User: The target is the molybdopterin synthase sulfur carrier subunit from Gammaproteobacteria.

Target sequence: MIQVNYFARYRELLGSEQETLQWEPALASLRDLRERLVSRGELWAQTLGQANLMCARNQALCTLDEPLCDGDDIAFFPPVTGG

Starting nanobody, numbered sequentially: EVQLVESGGGLVQPGGSLRLSCAASGRITSTTPMAWYRQAPGKGRELVAGIGSDGSTAYADSVKGRFTISRDNAKNTLYLQMNSLRPEDTAVYYCAAGLAGLSVEYVLDPGYMAYWGQGTLVTVSS

Folding the sequences together gives this model.
């Protein structure tokens, strides 16, 4: 199982702060996971399909090329809009 | 599992001082951005002070010059030194932590905080 967390605007738009997914070999990277989530429908595609999406694996910033392992804790969030 | 436990709240007279502590456990490290937030009765939660992954700090305008955020990496503890306290500082103060590596800008919005403590009450009254 993998845990996926959504922060800030993503949490609001998706109406979910956290969900658990079954890990499988096809989900080899965070990019694969993101593509799986985007494929759920238009809301997911519009929310998580943005080029500036940020991610973290096991509470540390990373890129979508990061390997995804069973038991991982993943976060997706937008960048801050400026300060 | 990450836990944040605040302490140091209490009743203090206007002009007094308190130091709040937040003991962190689990995957909290020196690069984990952290913040103090507060919530007065009937109001929303507002930023007090934050510290980012590189140690940069930010403060709400209402507390600049009076409050100091700091952390002790050896003890994994976040502090808020509160001086020159005013009645309007009365609130429940919360410790919060974000994702490791994020800059201080990410602690300015509570929507980016991954973990929250249960809060400690500070009452400033004569």
């Amino acid at each position: 199982m993998i845990q996926v967390n959504y922060f800030a605007r993503y949490r609001e738009l998706l109406g979910s702060e956290q969900e658990t997914l079954q890990w499988e070999p096809a989900l080899a990277s965070l990019r694969d996971l993101r593509e799986r989530l985007v494929s759920r429908g238009e809301l997911w595609a519009q929310t998580l399909g943005q080029a500036n999406l940020m991610c973290a694996r096991n509470q540390a910033l990373c890129t979508l090329d990061e390997p995804l392992c069973d038991g991982d804790d993943i976060a997706f969030f937008p960048p801050v809009t400026g300060g | 599992e990450v836990q944040l436990v605040e302490s140091g709240g209490g009743l203090v007279q206007p002009g007094g001082s308190l130091r709040l502590s937040c003991a962190a456990s689990g995957r909290i490290t020196s690069t984990t951005p952290m913040a103090w937030y507060r919530q007065a009765p009937g109001k929303g939660r507002e930023l007090v002070a934050g510290i980012g992954s590189d140690g940069s700090t930010a403060y709400a305008d209402s507390v600049k010059g009076r409050f100091t955020i700091s952390r002790d990496n050896a003890k994994n503890t976040l502090y808020l030194q509160m001086n020159s306290l005013r009645p309007e500082d009365t609130a429940v103060y919360y410790c919060a932590a974000g994702l490791a590596g994020l800059s201080v800008e990410y602690v300015l919005d509570p929507g980016y905080m991954a973990y929250w403590g249960q809060g400690t009450l500070v009452t400033v009254s004569s």

Reply: All structures and outcomes here are computed predictions, not measurements.

User: What does alanine in place of the nanobody's Arg27 do?

Reply: Predicted binding is essentially unchanged, so the starting design remains the template, the best so far. In CDR1, arginine rests against target Gln59 and alanine makes no lasting contact, suggesting that contact is dispensable here.

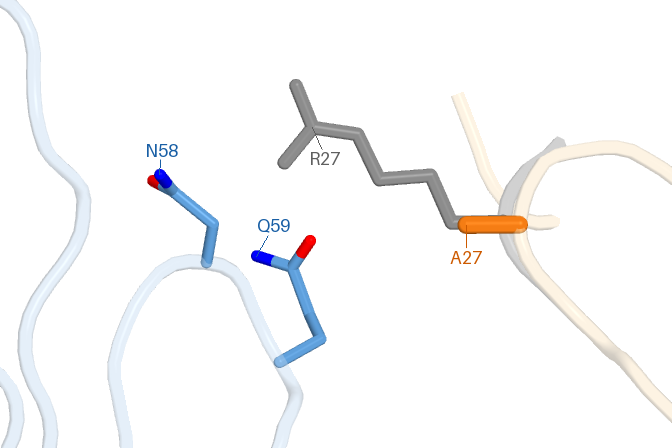
Alanine (orange) replaces Arg27 (gray) near target Asn58 and Gln59 (blue). Throughout, dashed lines are the polar contacts of just the one model drawn; a bond that most other predictions lack is treated as absent in the text.

User: And histidine in place of Tyr112, in CDR3?

Reply: The modelled interaction gets much weaker. Tyrosine nestles against target Ala8, Phe77, Pro78 and Val80 and hydrogen-bonds to the backbone of Pro78 and Pro79. The variant cannot be placed reliably; a smaller, more polar ring probably suits this hydrophobic patch poorly.

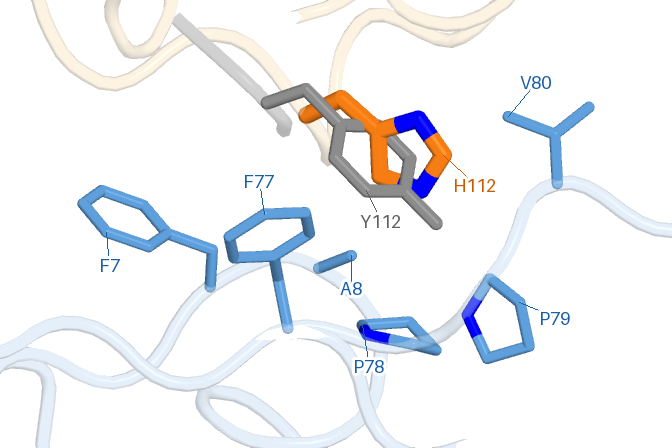
Histidine replaces Tyr112 near target Phe77, Pro78 and Pro79.

User: What about valine in place of Tyr112?

Reply: Predicted binding is far weaker, and the binding geometry uncertain. Valine is hydrophobic but lacks tyrosine's reach and hydroxyl.

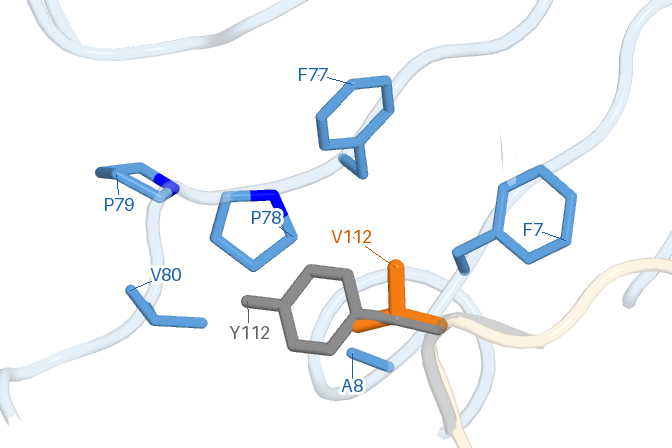
Valine replaces Tyr112, overlaid on the template's pose, near target Ala8 and Phe77.

User: Isoleucine in place of Tyr112?

Reply: It weakens the modelled interaction, and no dependable arrangement emerges. Its extra carbon may recover more packing than valine, but it cannot supply the hydroxyl's hydrogen bonds.

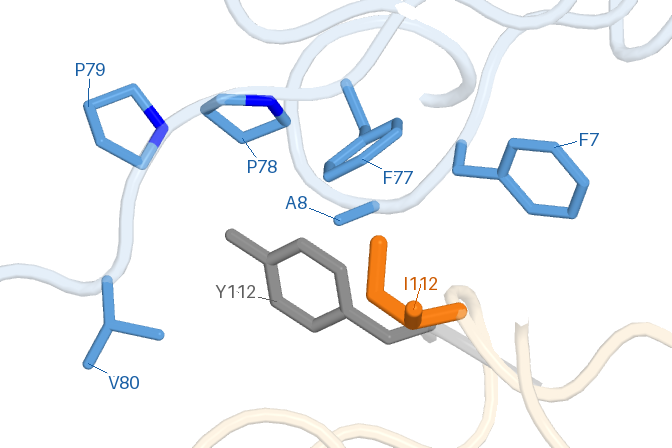
Isoleucine replaces Tyr112 near target Ala8, Phe77 and Val80.

User: How does tryptophan in place of Gly111 fare?

Reply: Predicted binding is much weaker. This CDR3 glycine's backbone hydrogen-bonds to target Arg11 and the backbone of Ala8. Tryptophan may be too bulky for that close approach, though its placement is uncertain.

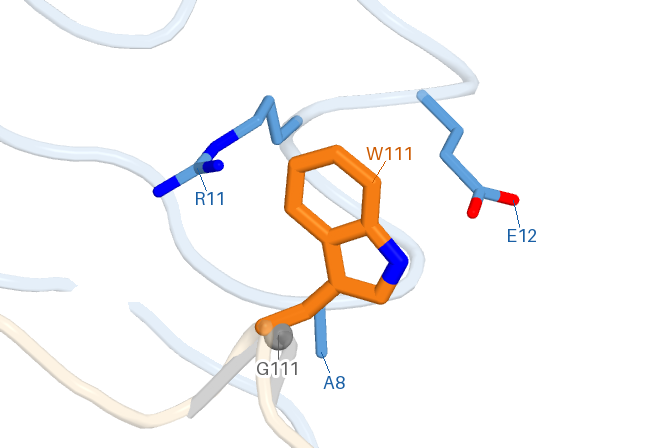
Tryptophan replaces Gly111 near target Ala8, Arg11 and Glu12.

User: And threonine in place of Val107?

Reply: The modelled interaction stays about the same. Neither residue steadily touches the target, which probably explains why this CDR3 position tolerates added polarity.

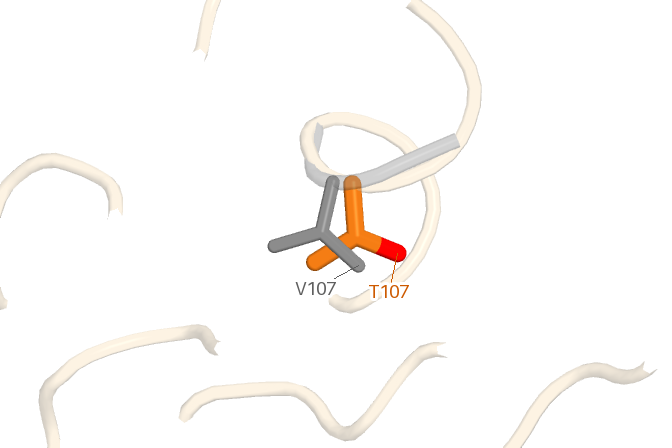
Threonine replaces Val107, with no target residue close enough to draw.

User: What happens with phenylalanine in place of Leu102?

Reply: Predicted binding is weaker. This CDR3 leucine lies against target Leu61 and Phe77. The variant has no reliable placement, but a larger, rigid ring may fit poorly there.

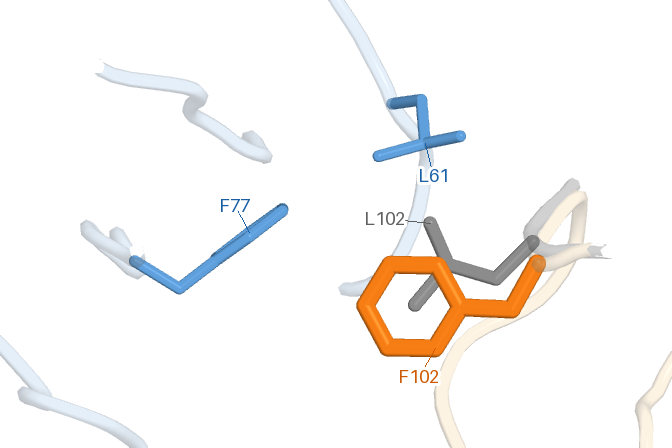
Phenylalanine replaces Leu102 near target Leu61 and Phe77.

User: Valine in place of neighbouring Gly101?

Reply: There is little change in predicted binding. Glycine grazes target Leu61, and valine also brushes Gln59. Binder Leu99 loses its Gln59 contact, and binder Ala100 its backbone hydrogen bonds to both target residues. The contacts don't explain why these losses cost so little.

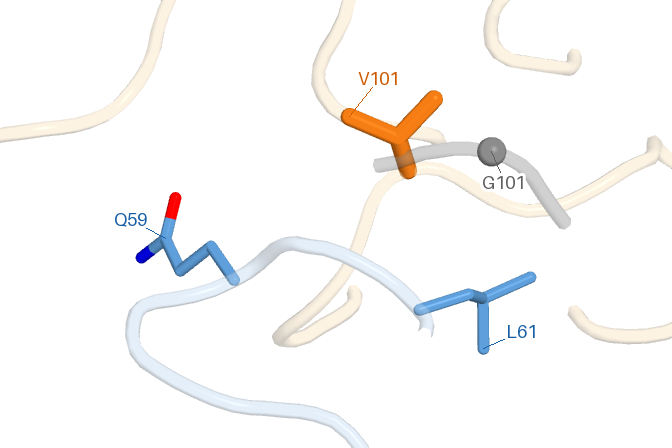
Valine replaces Gly101 near target Gln59 and Leu61.

User: What about lysine in place of Gly101, proline in place of Tyr106 and arginine in place of Gly111?

Reply: Together they make the modelled interaction much weaker, leaving the geometry unresolved. In CDR3, Tyr106 covers target Met54, Phe77, Pro79 and Val80 and hydrogen-bonds to Val80's backbone. Proline removes that aromatic ring and may distort the loop, but either new charge could also contribute.

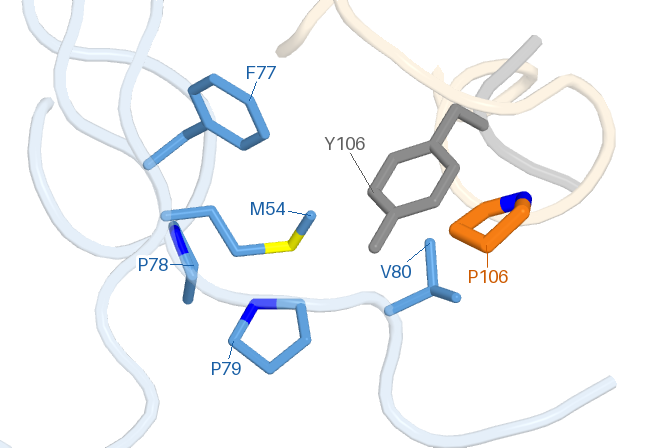
Proline replaces Tyr106, overlaid on the template's pose, near target Met54, Phe77 and Val80.

User: And methionine in place of Tyr115?

Reply: Predicted binding holds roughly level, so the template is still the starting design. This CDR3 position loses its packing and hydrogen bond with target Gln59, and binder Gly111 loses its bond to target Arg11. Binder Leu99 now reaches target Ala56, perhaps compensating.

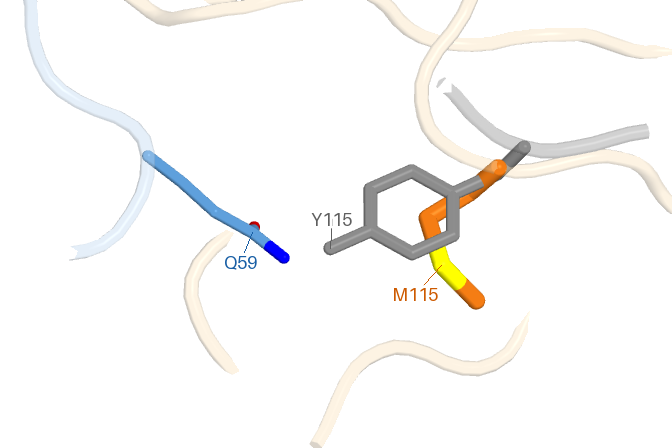
Methionine replaces Tyr115 near target Gln59.

User: Phenylalanine in place of Leu99?

Reply: The modelled interaction gets stronger, and this variant becomes the template. At this CDR3 position, phenylalanine keeps leucine's contacts with target Phe7, Gln59 and Phe77 and adds Ala56 and Ala75. Those small alanines plausibly leave room for a ring. The added packing apparently outweighs two lost hydrogen bonds, from binder Gly111 to target Arg11 and binder Tyr115 to target Gln59.

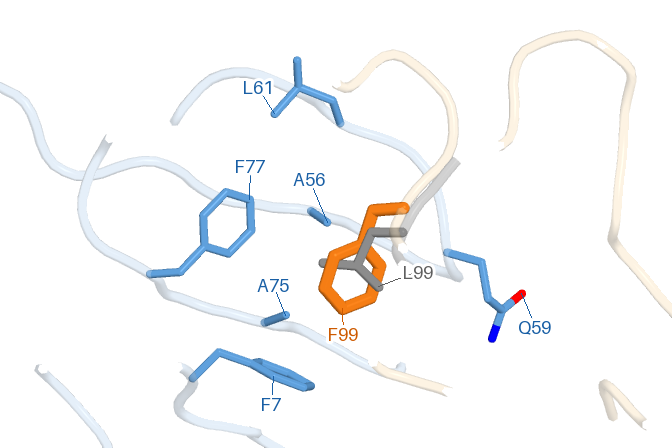
Phenylalanine replaces Leu99 near target Phe7, Ala56, Ala75 and Phe77.

User: How does leucine in place of Tyr112 fare?

Reply: Predicted binding is far weaker. Leucine still meets target Ala8 and Phe77, but loses the packing against Pro78 and Val80 and both hydrogen bonds to the target backbone. Hydrophobicity alone seems insufficient here.

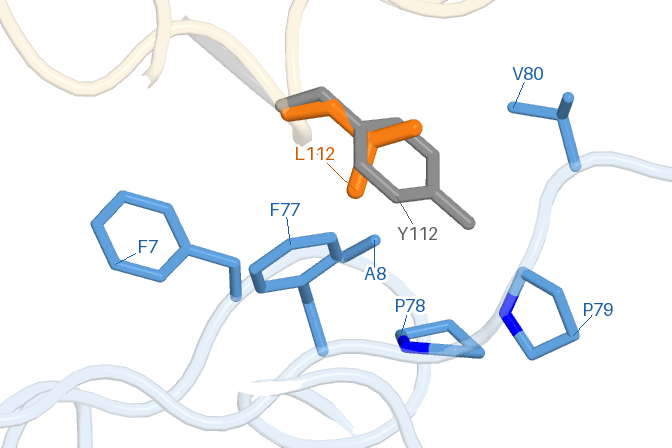
Leucine replaces Tyr112 near target Ala8, Phe77 and Pro78.

User: And valine in place of Ala114?

Reply: The modelled interaction gets weaker. Either residue at this CDR3 position touches target Phe7, so the contacts offer no explanation; valine's branching may crowd the site.

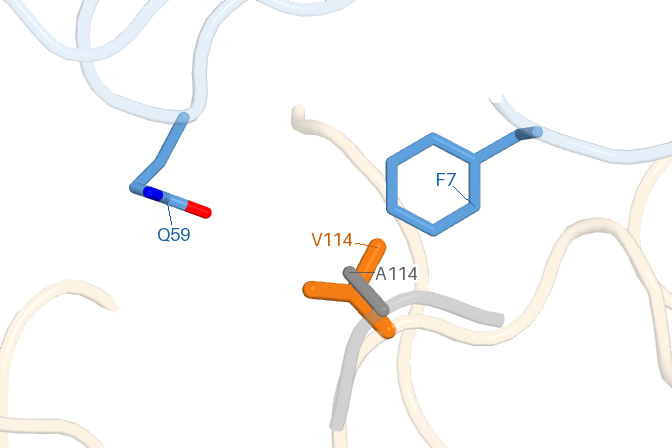
Valine replaces Ala114 near target Phe7 and Gln59.

User: What about isoleucine in place of Arg27, arginine in place of Phe99 and lysine in place of Tyr106?

Reply: Predicted binding weakens sharply, with no trustworthy placement. Arg27 only skims target Asn58 and Gln59, whereas both aromatic residues press against the hydrophobic surface around target Phe77. Putting charges there is a likely cause, though no substitution is isolated.

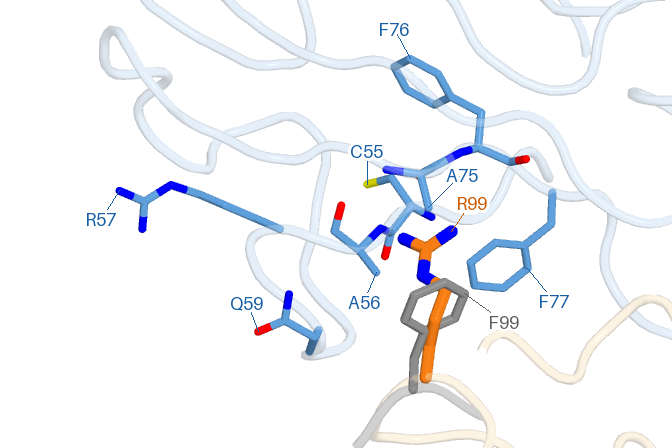
Arginine replaces Phe99, overlaid on the template's pose, near target Ala56, Ala75 and Phe77.

User: Asparagine in place of Tyr115?

Reply: Predicted binding is stronger, making this the new template. Where tyrosine only leans on target Gln59, asparagine hydrogen-bonds to it. Binder Val2, in the framework, now touches Gln59 too, and binder Arg27 gains packing and a hydrogen bond with target Asn58. A compact amide may satisfy the glutamine while letting neighbours approach.

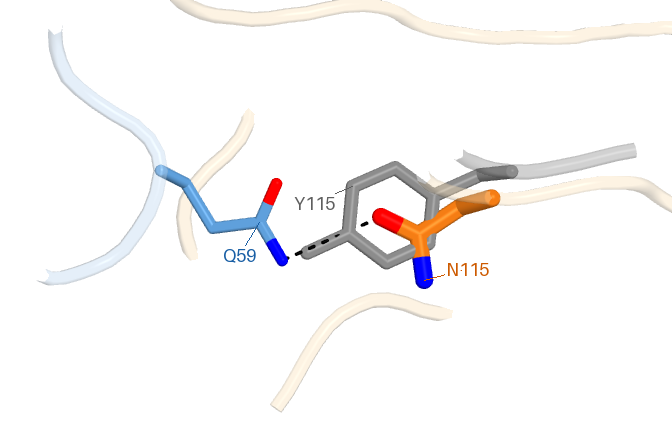
Asparagine replaces Tyr115 near target Gln59.

User: And leucine in place of Phe99, with serine in place of both Glu105 and Gly111?

Reply: The modelled interaction gets weaker. Leucine gives up target Ala75, and binder Val2 and Arg27 stop packing against target Gln59. Position 105 in CDR3 still grazes target Val80, while Ser111 keeps the backbone bond to target Ala8 and adds packing. The earlier comparison at position 99 points to the missing ring, though the serines may contribute.

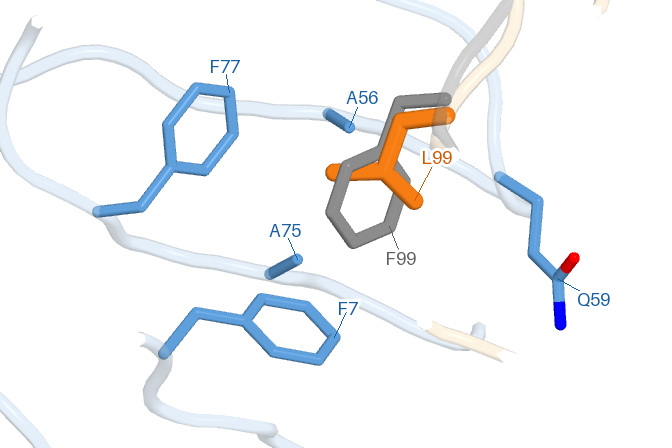
Leucine replaces Phe99 near target Ala56, Ala75 and Phe77.

User: What about alanine in place of Arg27, valine in place of Leu102 and serine in place of Gly111?

Reply: Predicted binding is stronger, and all three enter the template. Ser111 retains the backbone bond to target Ala8, packs against it and restores the bond to target Arg11. Ala27 keeps target Gln59 but loses Asn58, Val102 keeps target Leu61 but loses Phe77, and binder Tyr106 leaves target Met54. Serine's contacts may outweigh those losses, but it also appears in the preceding variant, and no substitution can be credited alone.

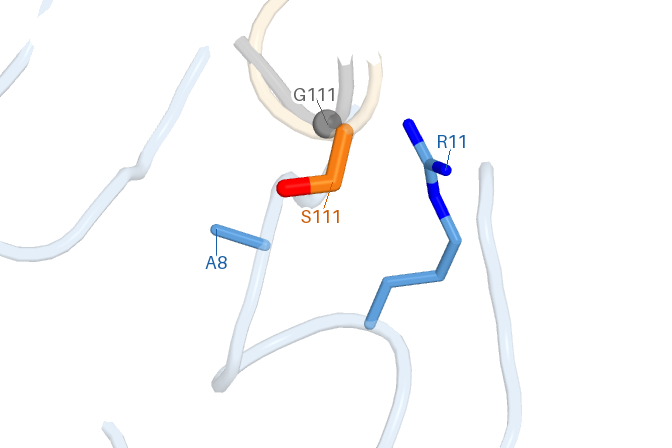
Serine replaces Gly111 near target Ala8 and Arg11.

User: And phenylalanine in place of both Glu105 and Tyr106, with glutamine in place of Ser111?

Reply: The modelled interaction gets much weaker. Phe105 only brushes target Val80, where glutamate packs. Phe106 trades target Pro79 for Met54 and, lacking a hydroxyl, loses the bond to Val80's backbone. Gln111 bonds to target Glu12 instead of Ala8 and Arg11. Binder Val2, Ala27 and Ala114 also lose their contacts. The lost hydrogen bonds may matter, but the three effects cannot be separated.

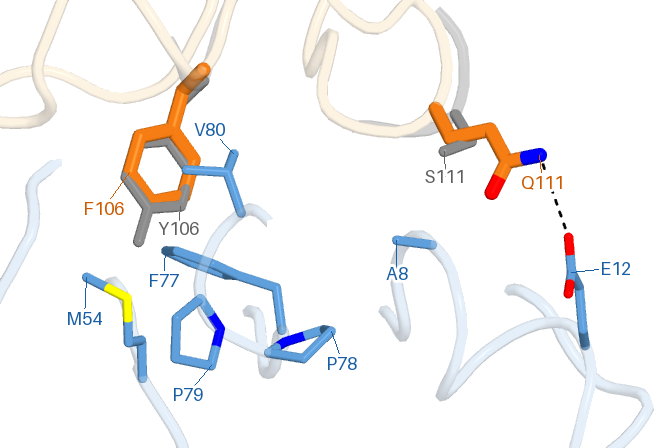
Phenylalanine replaces Tyr106 and glutamine replaces Ser111 near target Ala8, Glu12, Phe77 and Val80.

User: Which design is best overall?

Reply: The template carrying Ala27, Phe99, Val102, Ser111 and Asn115, whose predicted binding is much stronger than the starting design's.

Final sequence: EVQLVESGGGLVQPGGSLRLSCAASGAITSTTPMAWYRQAPGKGRELVAGIGSDGSTAYADSVKGRFTISRDNAKNTLYLQMNSLRPEDTAVYYCAAGFAGVSVEYVLDPSYMANWGQGTLVTVSS

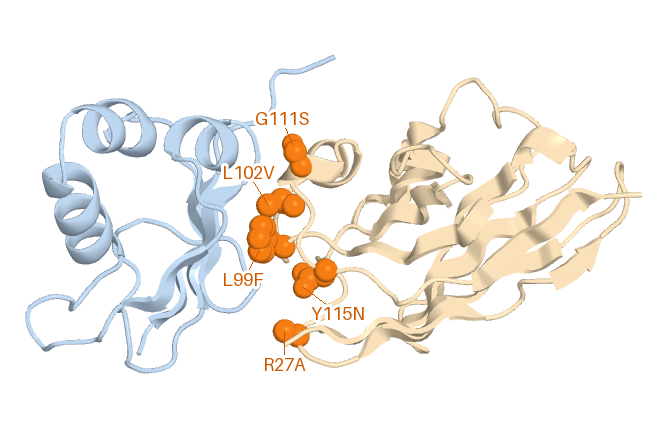
The final complex shows the target in pale blue, the binder in pale orange and substituted side chains as orange spheres.

User: What does this target want from a binder?

Reply: The predictions favor three CDR3 aromatics around target Phe77: phenylalanine at 99, reaching target Ala56 and Ala75, and tyrosines at 106 and 112, hydrogen-bonding to the target backbone from Pro78 to Val80. Support is firmest for Tyr112, as Tyr106 changes only in combinations.

Around them, compact residues are favored: serine or glycine at 111 beside target Ala8, alanine at 114 against target Phe7, valine or leucine at 102 against target Leu61, and asparagine at 115 for target Gln59. Binder positions 27, 101 and 107 appear more tolerant.

The predictions argue against replacing Tyr112, putting bulkier residues at 102, 111 or 114 and, less certainly, placing charges at 99 or 106.